The target was ribosome-binding factor A from Candidatus Atelocyanobacterium thalassa: MANSRRVSRISSLIKREISNMLLFDIKDDRVGAGMISITNVYLSGDLQHVKIFVSIYGTEELQLETMQGLRSSEGYVRKELAQRIRLRRAPDVQFFQDHSIEKGNEMLHLLNELRDTDTTEQDASSLI

The starting design was a 74-residue minibinder: QRKFVNIDLDDGGVDLFVPLSRKEYKKFRKNRKKVEKVFKKVRKKFKKHGGKKKEVLEELLKFAYKEIMKVLNQ

This is the structural model for those sequences.
Amino acid sequence: MANSRRVSRISSLIKREISNMLLFDIKDDRVGAGMISITNVYLSGDLQHVKIFVSIYGTEELQLETMQGLRSSEGYVRKELAQRIRLRRAPDVQFFQDHSIEKGNEMLHLLNELRDTDTTEQDASSLI
Amino acid sequence: QRKFVNIDLDDGGVDLFVPLSRKEYKKFRKNRKKVEKVFKKVRKKFKKHGGKKKEVLEELLKFAYKEIMKVLNQ
């Protein structure tokens, strides 16, 4: 287990390198469907798991498209992080969408029956 | 292919990534000084809202997009 100071330092480096990848390197055009802010990067104490939280502005369709592009890029990001940060093992990389604002606005959306729990795509897919 | 422009809101703490079409990105390069004025407005709003809370960042992204498009579509 790396100490908390090392984990914090590496997390900051990871955030910087992910930002550079968004600017210059990720080729999946779906990533640019919406506007993005990186809201948090968590690195596990064993340095084996990176969780990248993003906020995405746009319609729900654009948010889904952006997330599809980011998720399809996880393998590329994993390989690049291992090289750029010189880790002994490539960490697992996962992108997550930060929905904390949607929780705070849940009361305004309660009149919309189809959106009682916005995080459950299974309810939307059952309409097929 | 779309390209991002980056708005750095503090010294490496928060970045906003705004996608531009290829045509818009070319206009951005020709109008960099005007767009940099938009970045200053966005940074000023960030300071007034007191941090990097998700709801503040989402409002700033909305504002930034609208103001950048005003410059690029003049």

All structures and outcomes described here were computed, and none was measured.

The site centered on the target strand running from Met35 to Thr39. The binder's second strand paired with it, through backbone hydrogen bonds from binder Asp15 and Phe17 to target Ser37 and Ile36. On one side, binder Phe4 and Phe17 covered a hydrophobic patch that included target Leu22, Leu23, Val31, Ile36 and Ile38. On the other, the binder's second helix lay over target Met35 and Tyr57 and reached the target loop from Asp98 to Ser100.

Each variant was built on the best design so far, called the working design. Residues below belong to the binder unless assigned to the target.

## Variant 1

The combination p.Gln1Lys + p.Gly12Val + p.Phe17Trp was worth a look, because it was predicted to impair binding severely. No reliable pose emerged. Phe17 had nestled among target Ser19, Leu22, Leu23, Ile36 and Ile38, whereas the other two positions only grazed the target. The larger tryptophan may not have fitted, though it was not tested alone. The starting design was kept.

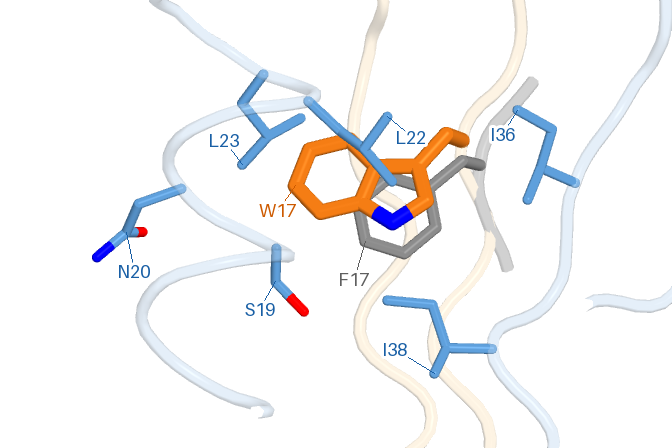
Mutation p.Phe17Trp is overlaid on the earlier pose, with the old side chain gray, the new one orange, and target residues such as Leu22 and Ile36 blue. Throughout, dashed lines are the polar contacts of just the one model drawn; a bond that most other predictions lack is treated as absent in the text.

## Variant 2

Once p.Phe4Ile + p.Leu57Ile + p.Leu61Tyr was introduced, binding was expected to fall far below that of the working design. The binder could not be placed with confidence. Phe4 had covered target Leu22, Val31, Gly32 and Ile36, a span that isoleucine may be too short for, and Tyr61 may have crowded target Met35 and Tyr57. The variant was dropped.

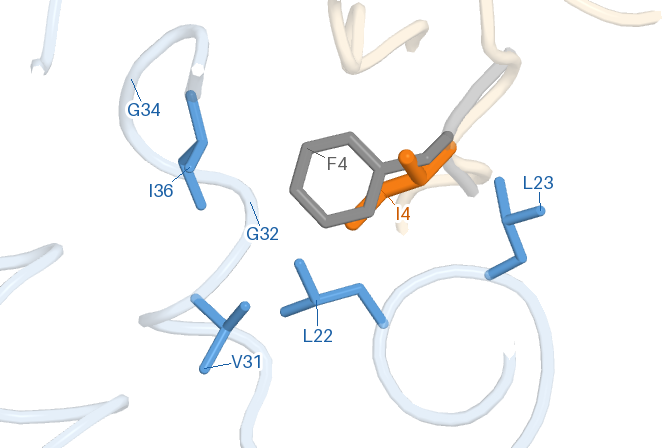
Mutation p.Phe4Ile is shown with target Leu22, Val31, Gly32 and Ile36.

## Variant 3

Following p.Val14Tyr + p.Lys54Asp + p.Leu57His, the complex showed essentially unchanged predicted binding. Asp54 gave up the lysine's contacts with target Ser55 and Asp98 to Ser100, while positions 14 and 57 still only brushed the target. Either the lysine had contributed little or the other mutations offset its loss. The working design stayed as it was.

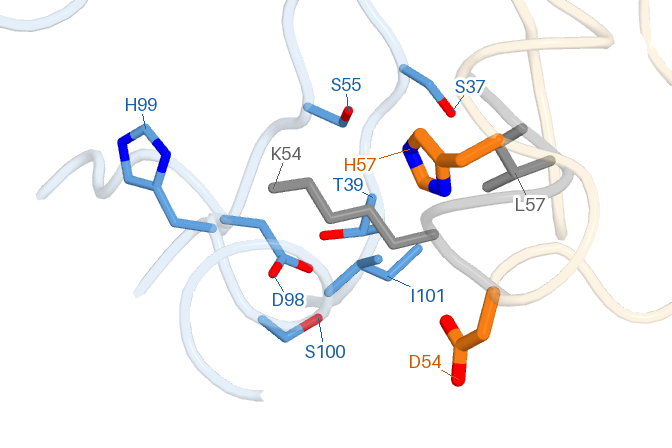
Mutations p.Lys54Asp + p.Leu57His appear with target Ser37, Thr39 and Asp98 to Ile101.

## Variant 4

It seemed from the prediction that p.Leu61Gln + p.Lys62Pro + p.Lys66Arg, placed in the working design, favored binding. Gln61 still lay against target Met35 and Tyr57, and Pro62 against that same tyrosine. Arg66 made no lasting contact, and Lys54 slipped away from target Asp98 and His99. These contacts did not explain the gain, particularly as proline usually strains a helix. All three mutations were carried forward.

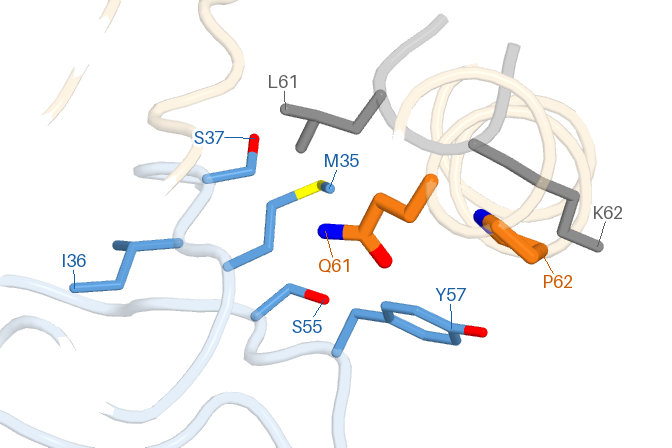
Mutations p.Leu61Gln + p.Lys62Pro are drawn with target Met35, Ser55 and Tyr57.

## Variant 5

The set p.Pro19His + p.Pro62Tyr + p.Tyr65Trp deserved a look, because it greatly weakened modelled binding. Pro19 had fitted against target Gly32, Gly34 and Met35, with Pro62 on target Tyr57 and Tyr65 on target Met35 and Tyr57. Three larger rings plausibly overfilled this region, but there was no dependable pose to confirm it. None was retained.

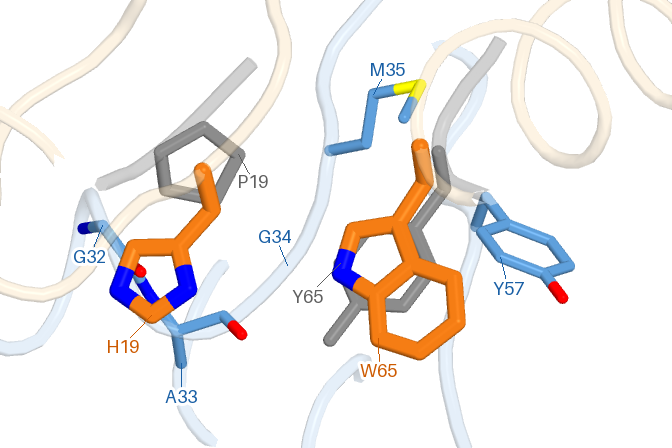
Mutations p.Pro19His + p.Tyr65Trp are laid onto the earlier pose beside target Gly32, Gly34, Met35 and Tyr57.

## Variant 6

With p.Gln1Leu + p.Asp15Phe + p.Glu58Arg in place, binding was expected to decrease. Leu1 remained peripheral. Phe15 kept the backbone bond to target Ser37 and added packing on target Ser19, while Arg58 newly reached target Ile101 and Asn105. The added contacts did not account for the decline, a reminder that touching more of a target need not help. The variant was set aside.

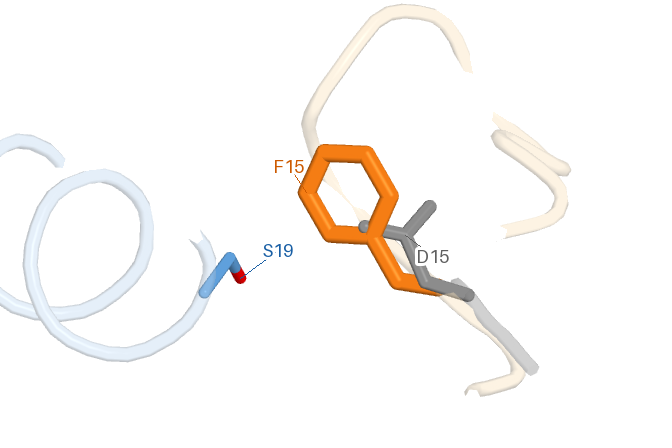
Mutation p.Asp15Phe is shown beside target Ser19.

## Variant 7

Following p.Phe4Leu + p.Gln61Leu + p.Pro62Leu, predicted binding was much poorer. The pose became uncertain. Leu61 had been accommodated in the starting design, so suspicion fell more on removing the Phe4 ring from the hydrophobic patch, or on replacing Pro62 next to target Tyr57. The working design was unchanged.

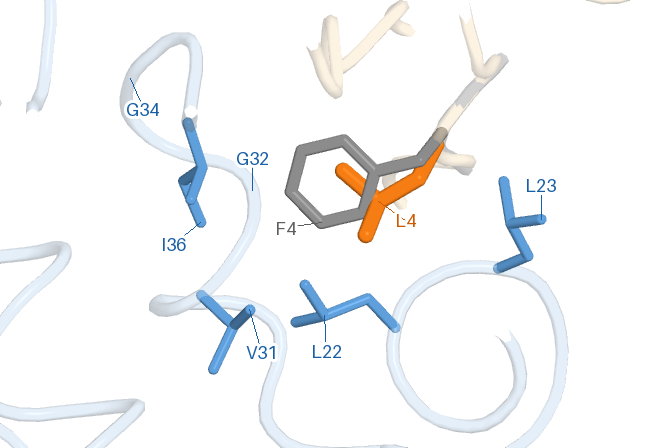
Mutation p.Phe4Leu is superimposed on the earlier pose near target Leu22, Val31 and Ile36.

## Variant 8

Placed in the working design, p.Val14Tyr + p.Lys53Gln + p.Lys54Ile seemed highly favorable to computed binding. Tyr14 rested on target Thr39, where valine had only skimmed nearby residues. Ile54 exchanged the lysine's contact with target Ile101 for packing along target Asp98, His99 and Ser100. Glu55 now touched target Ser100, and Glu58 hydrogen-bonded to that serine's side chain and backbone. Gln53 made no persistent contact.

A compact hydrophobic residue at 54 may have seated the helix against the loop. Tyr14 had brought no net gain in variant 3, so any benefit probably depended on its companions. All three mutations joined the working design.

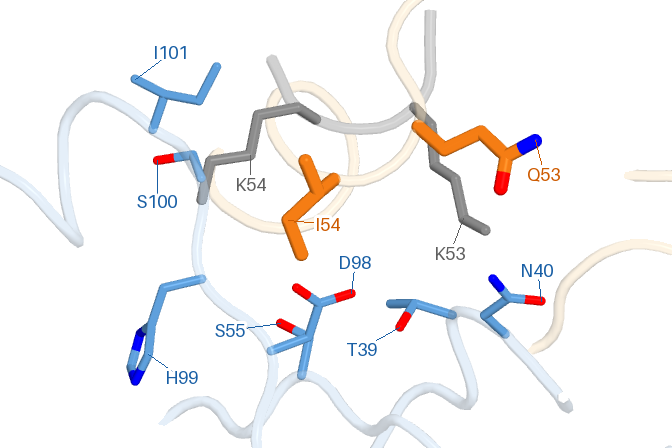
Mutations p.Lys53Gln + p.Lys54Ile appear with target Thr39 and Asp98 to Ile101.

## Variant 9

The combination p.Asn6Glu + p.Glu59Pro + p.Phe63Tyr merited attention, because it was predicted to impair binding. Glu6 stayed on target Leu23 and gained a salt bridge to target Arg16, but Ile54 moved from the loop to target Thr39 and Ile101. Neither Pro59 nor Tyr63 engaged the target, so they may have acted indirectly, perhaps with the proline distorting the helix. The variant was discarded.

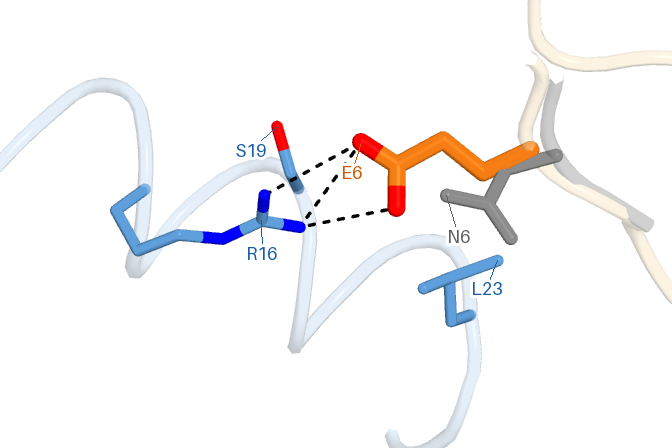
Mutation p.Asn6Glu is drawn with target Arg16, Ser19 and Leu23.

## Variant 10

Once p.Arg2Ile + p.Tyr14Val + p.Glu59Pro was considered, binding was expected to drop sharply. Ile2 preserved the contact with target Gly32, but Val14 no longer reached target Thr39. Ile54 lost target His99, and both the Glu55 packing and the Glu58 bond to the backbone of target Ser100 disappeared. The missing ring and the new proline could each have loosened this end of the interface. Nothing was carried forward.

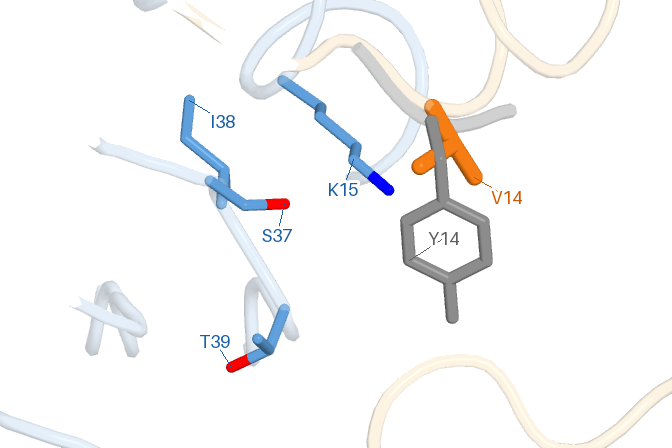
Mutation p.Tyr14Val is shown with target Lys15, Ser37 and Thr39.

## Variant 11

After p.Arg2Ile + p.Asn6Glu + p.Glu58Gln, the complex showed weaker modelled binding. Positions 2 and 6 kept their packing, this time without a salt bridge. Gln58 turned from target Ser100 to target Ile101 and Asn105, and a hydrogen bond between Gln61 and target Ser55 was lost. A carboxylate, which accepts hydrogen bonds at both oxygens, may have suited target Ser100 better than an amide. The working design stood.

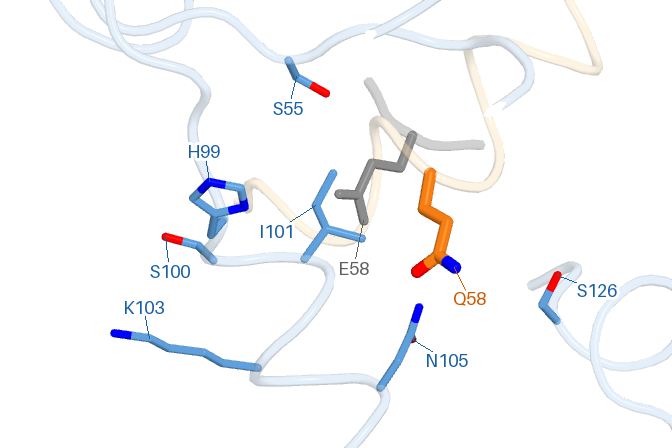
Mutation p.Glu58Gln appears with target Ser100, Ile101 and Asn105.

## Variant 12

It appeared that p.Phe4Tyr + p.Gln61Trp + p.Tyr65Ala was strongly unfavorable to predicted binding. Tyr4 kept the ring's contacts and added hydrogen bonds to the backbone of target Val31 and Gly34, and Trp61 spread onto target Ile56. Ala65, however, lost target Tyr57 and scarcely reached target Met35, and packing on the loop thinned. These losses may have outweighed the additions, leaving the effect of Tyr4 itself unresolved. The variant was dropped.

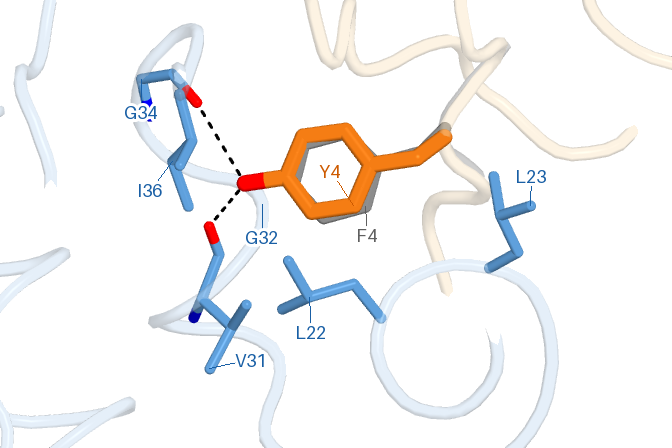
Mutation p.Phe4Tyr is drawn with target Leu22, Val31, Gly34 and Ile36.

## Variant 13

The set p.Ile54Pro + p.Glu55Asp + p.Glu58Asp was worth examining, because it reduced computed binding. All three positions lost their hold on the target loop. Aspartate retains the charge of glutamate but is one methylene shorter, which suggested that reach mattered, although Pro54 could also have displaced the helix. None of the mutations was kept.

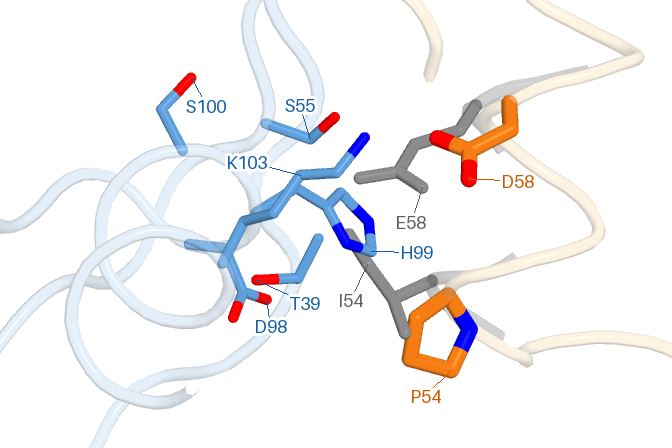
Mutations p.Ile54Pro + p.Glu58Asp are shown with target Asp98, His99 and Ser100.

## Variant 14

With p.Arg2Gln + p.Tyr14His + p.Glu58Ala introduced, binding was expected to decrease greatly. Gln2 still met target Gly32, but His14 lost target Thr39, and Ala58 had no side-chain group to bond with target Ser100. Ile54 and Glu55 also shed loop contacts. Weakening the strand and loop contacts together probably explained the size of the fall. The working design was retained.

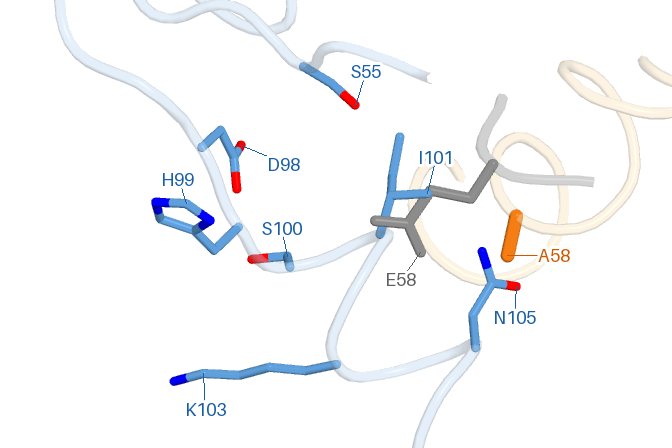
Mutation p.Glu58Ala appears with target Ser100, Ile101 and Asn105.

## Variant 15

Following p.Gln1Ser + p.Phe4Leu + p.Tyr65Arg, predicted binding was severely impaired. Leu4 held target Leu22 but lost target Val31, Gly32 and Ile36, supporting the idea that this patch needed a broad ring. Ser1 stayed marginal. Arg65 still lay on target Met35 and Tyr57, though its charge may have suited them poorly, and contacts with the loop also eroded. The variant was set aside.

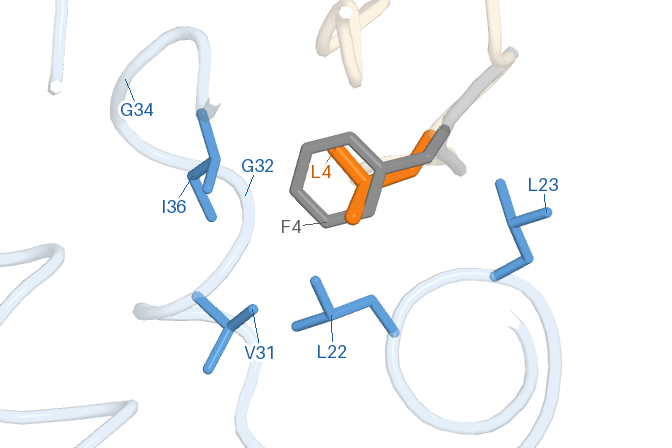
Mutation p.Phe4Leu is drawn with target Leu22, Val31, Gly32 and Ile36.

## Variant 16

In the working design, p.Phe17Val + p.Glu58Leu + p.Pro62Phe seemed very unfavorable to modelled binding. No trustworthy pose was obtained. Valine probably underfilled the space Phe17 had occupied, leucine could not reproduce the Glu58 bonds to target Ser100, and Phe62 added bulk beside target Tyr57. Their effects could not be separated, and none was adopted.

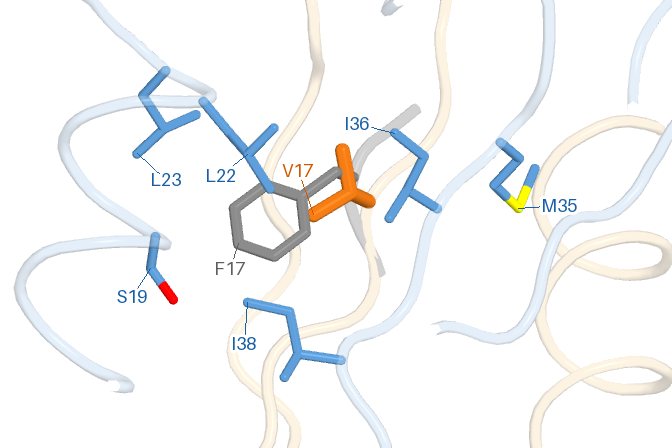
Mutation p.Phe17Val is overlaid on the earlier pose among target Leu22, Leu23, Ile36 and Ile38.

## The final design and its lessons

The best design was variant 8, which carried p.Val14Tyr + p.Lys53Gln + p.Lys54Ile + p.Leu61Gln + p.Lys62Pro + p.Lys66Arg relative to the start. It had a confidently modelled interface and was predicted to bind far better than the starting design.

Its sequence was: QRKFVNIDLDDGGYDLFVPLSRKEYKKFRKNRKKVEKVFKKVRKKFKKHGGKQIEVLEELQPFAYREIMKVLNQ

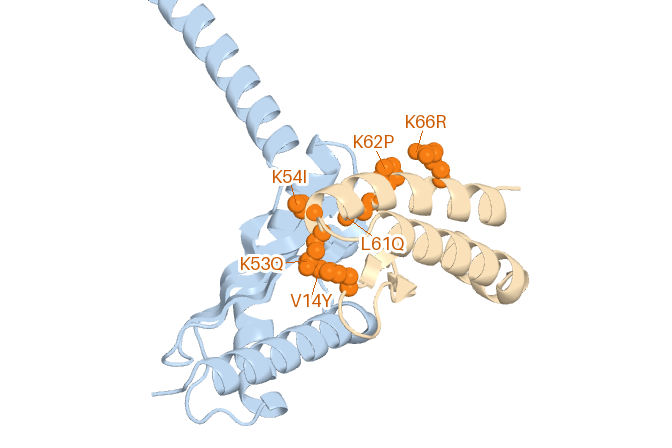
The final complex is shown with the target pale blue, the binder pale orange, and side chains that differ from the start as orange spheres.

The predictions favored a binder that paired a strand with target Ile36 and Ser37 and covered the adjacent hydrophobic patch with phenylalanines at 4 and 17. Every variant that replaced either ring fared far worse, though always alongside other mutations. Around target Met35 and Tyr57, the preferred arrangement combined compact prolines at 19 and 62, an aromatic Tyr65, and Gln61, which also hydrogen-bonded to target Ser55. At the other end, the predictions favored Tyr14 on target Thr39, hydrophobic Ile54 along the loop, and glutamates at 55 and 58 long enough to reach target Ser100.

They disfavored combinations that resized the two phenylalanines, put bulky rings at 19, 61 or 62, stripped the ring from 14 or 65, replaced Glu58, or introduced proline at 59. An extra salt bridge or hydrogen bond did not rescue predicted binding when established packing was lost. Because the mutations came in groups, each preference for a single position remained an inference.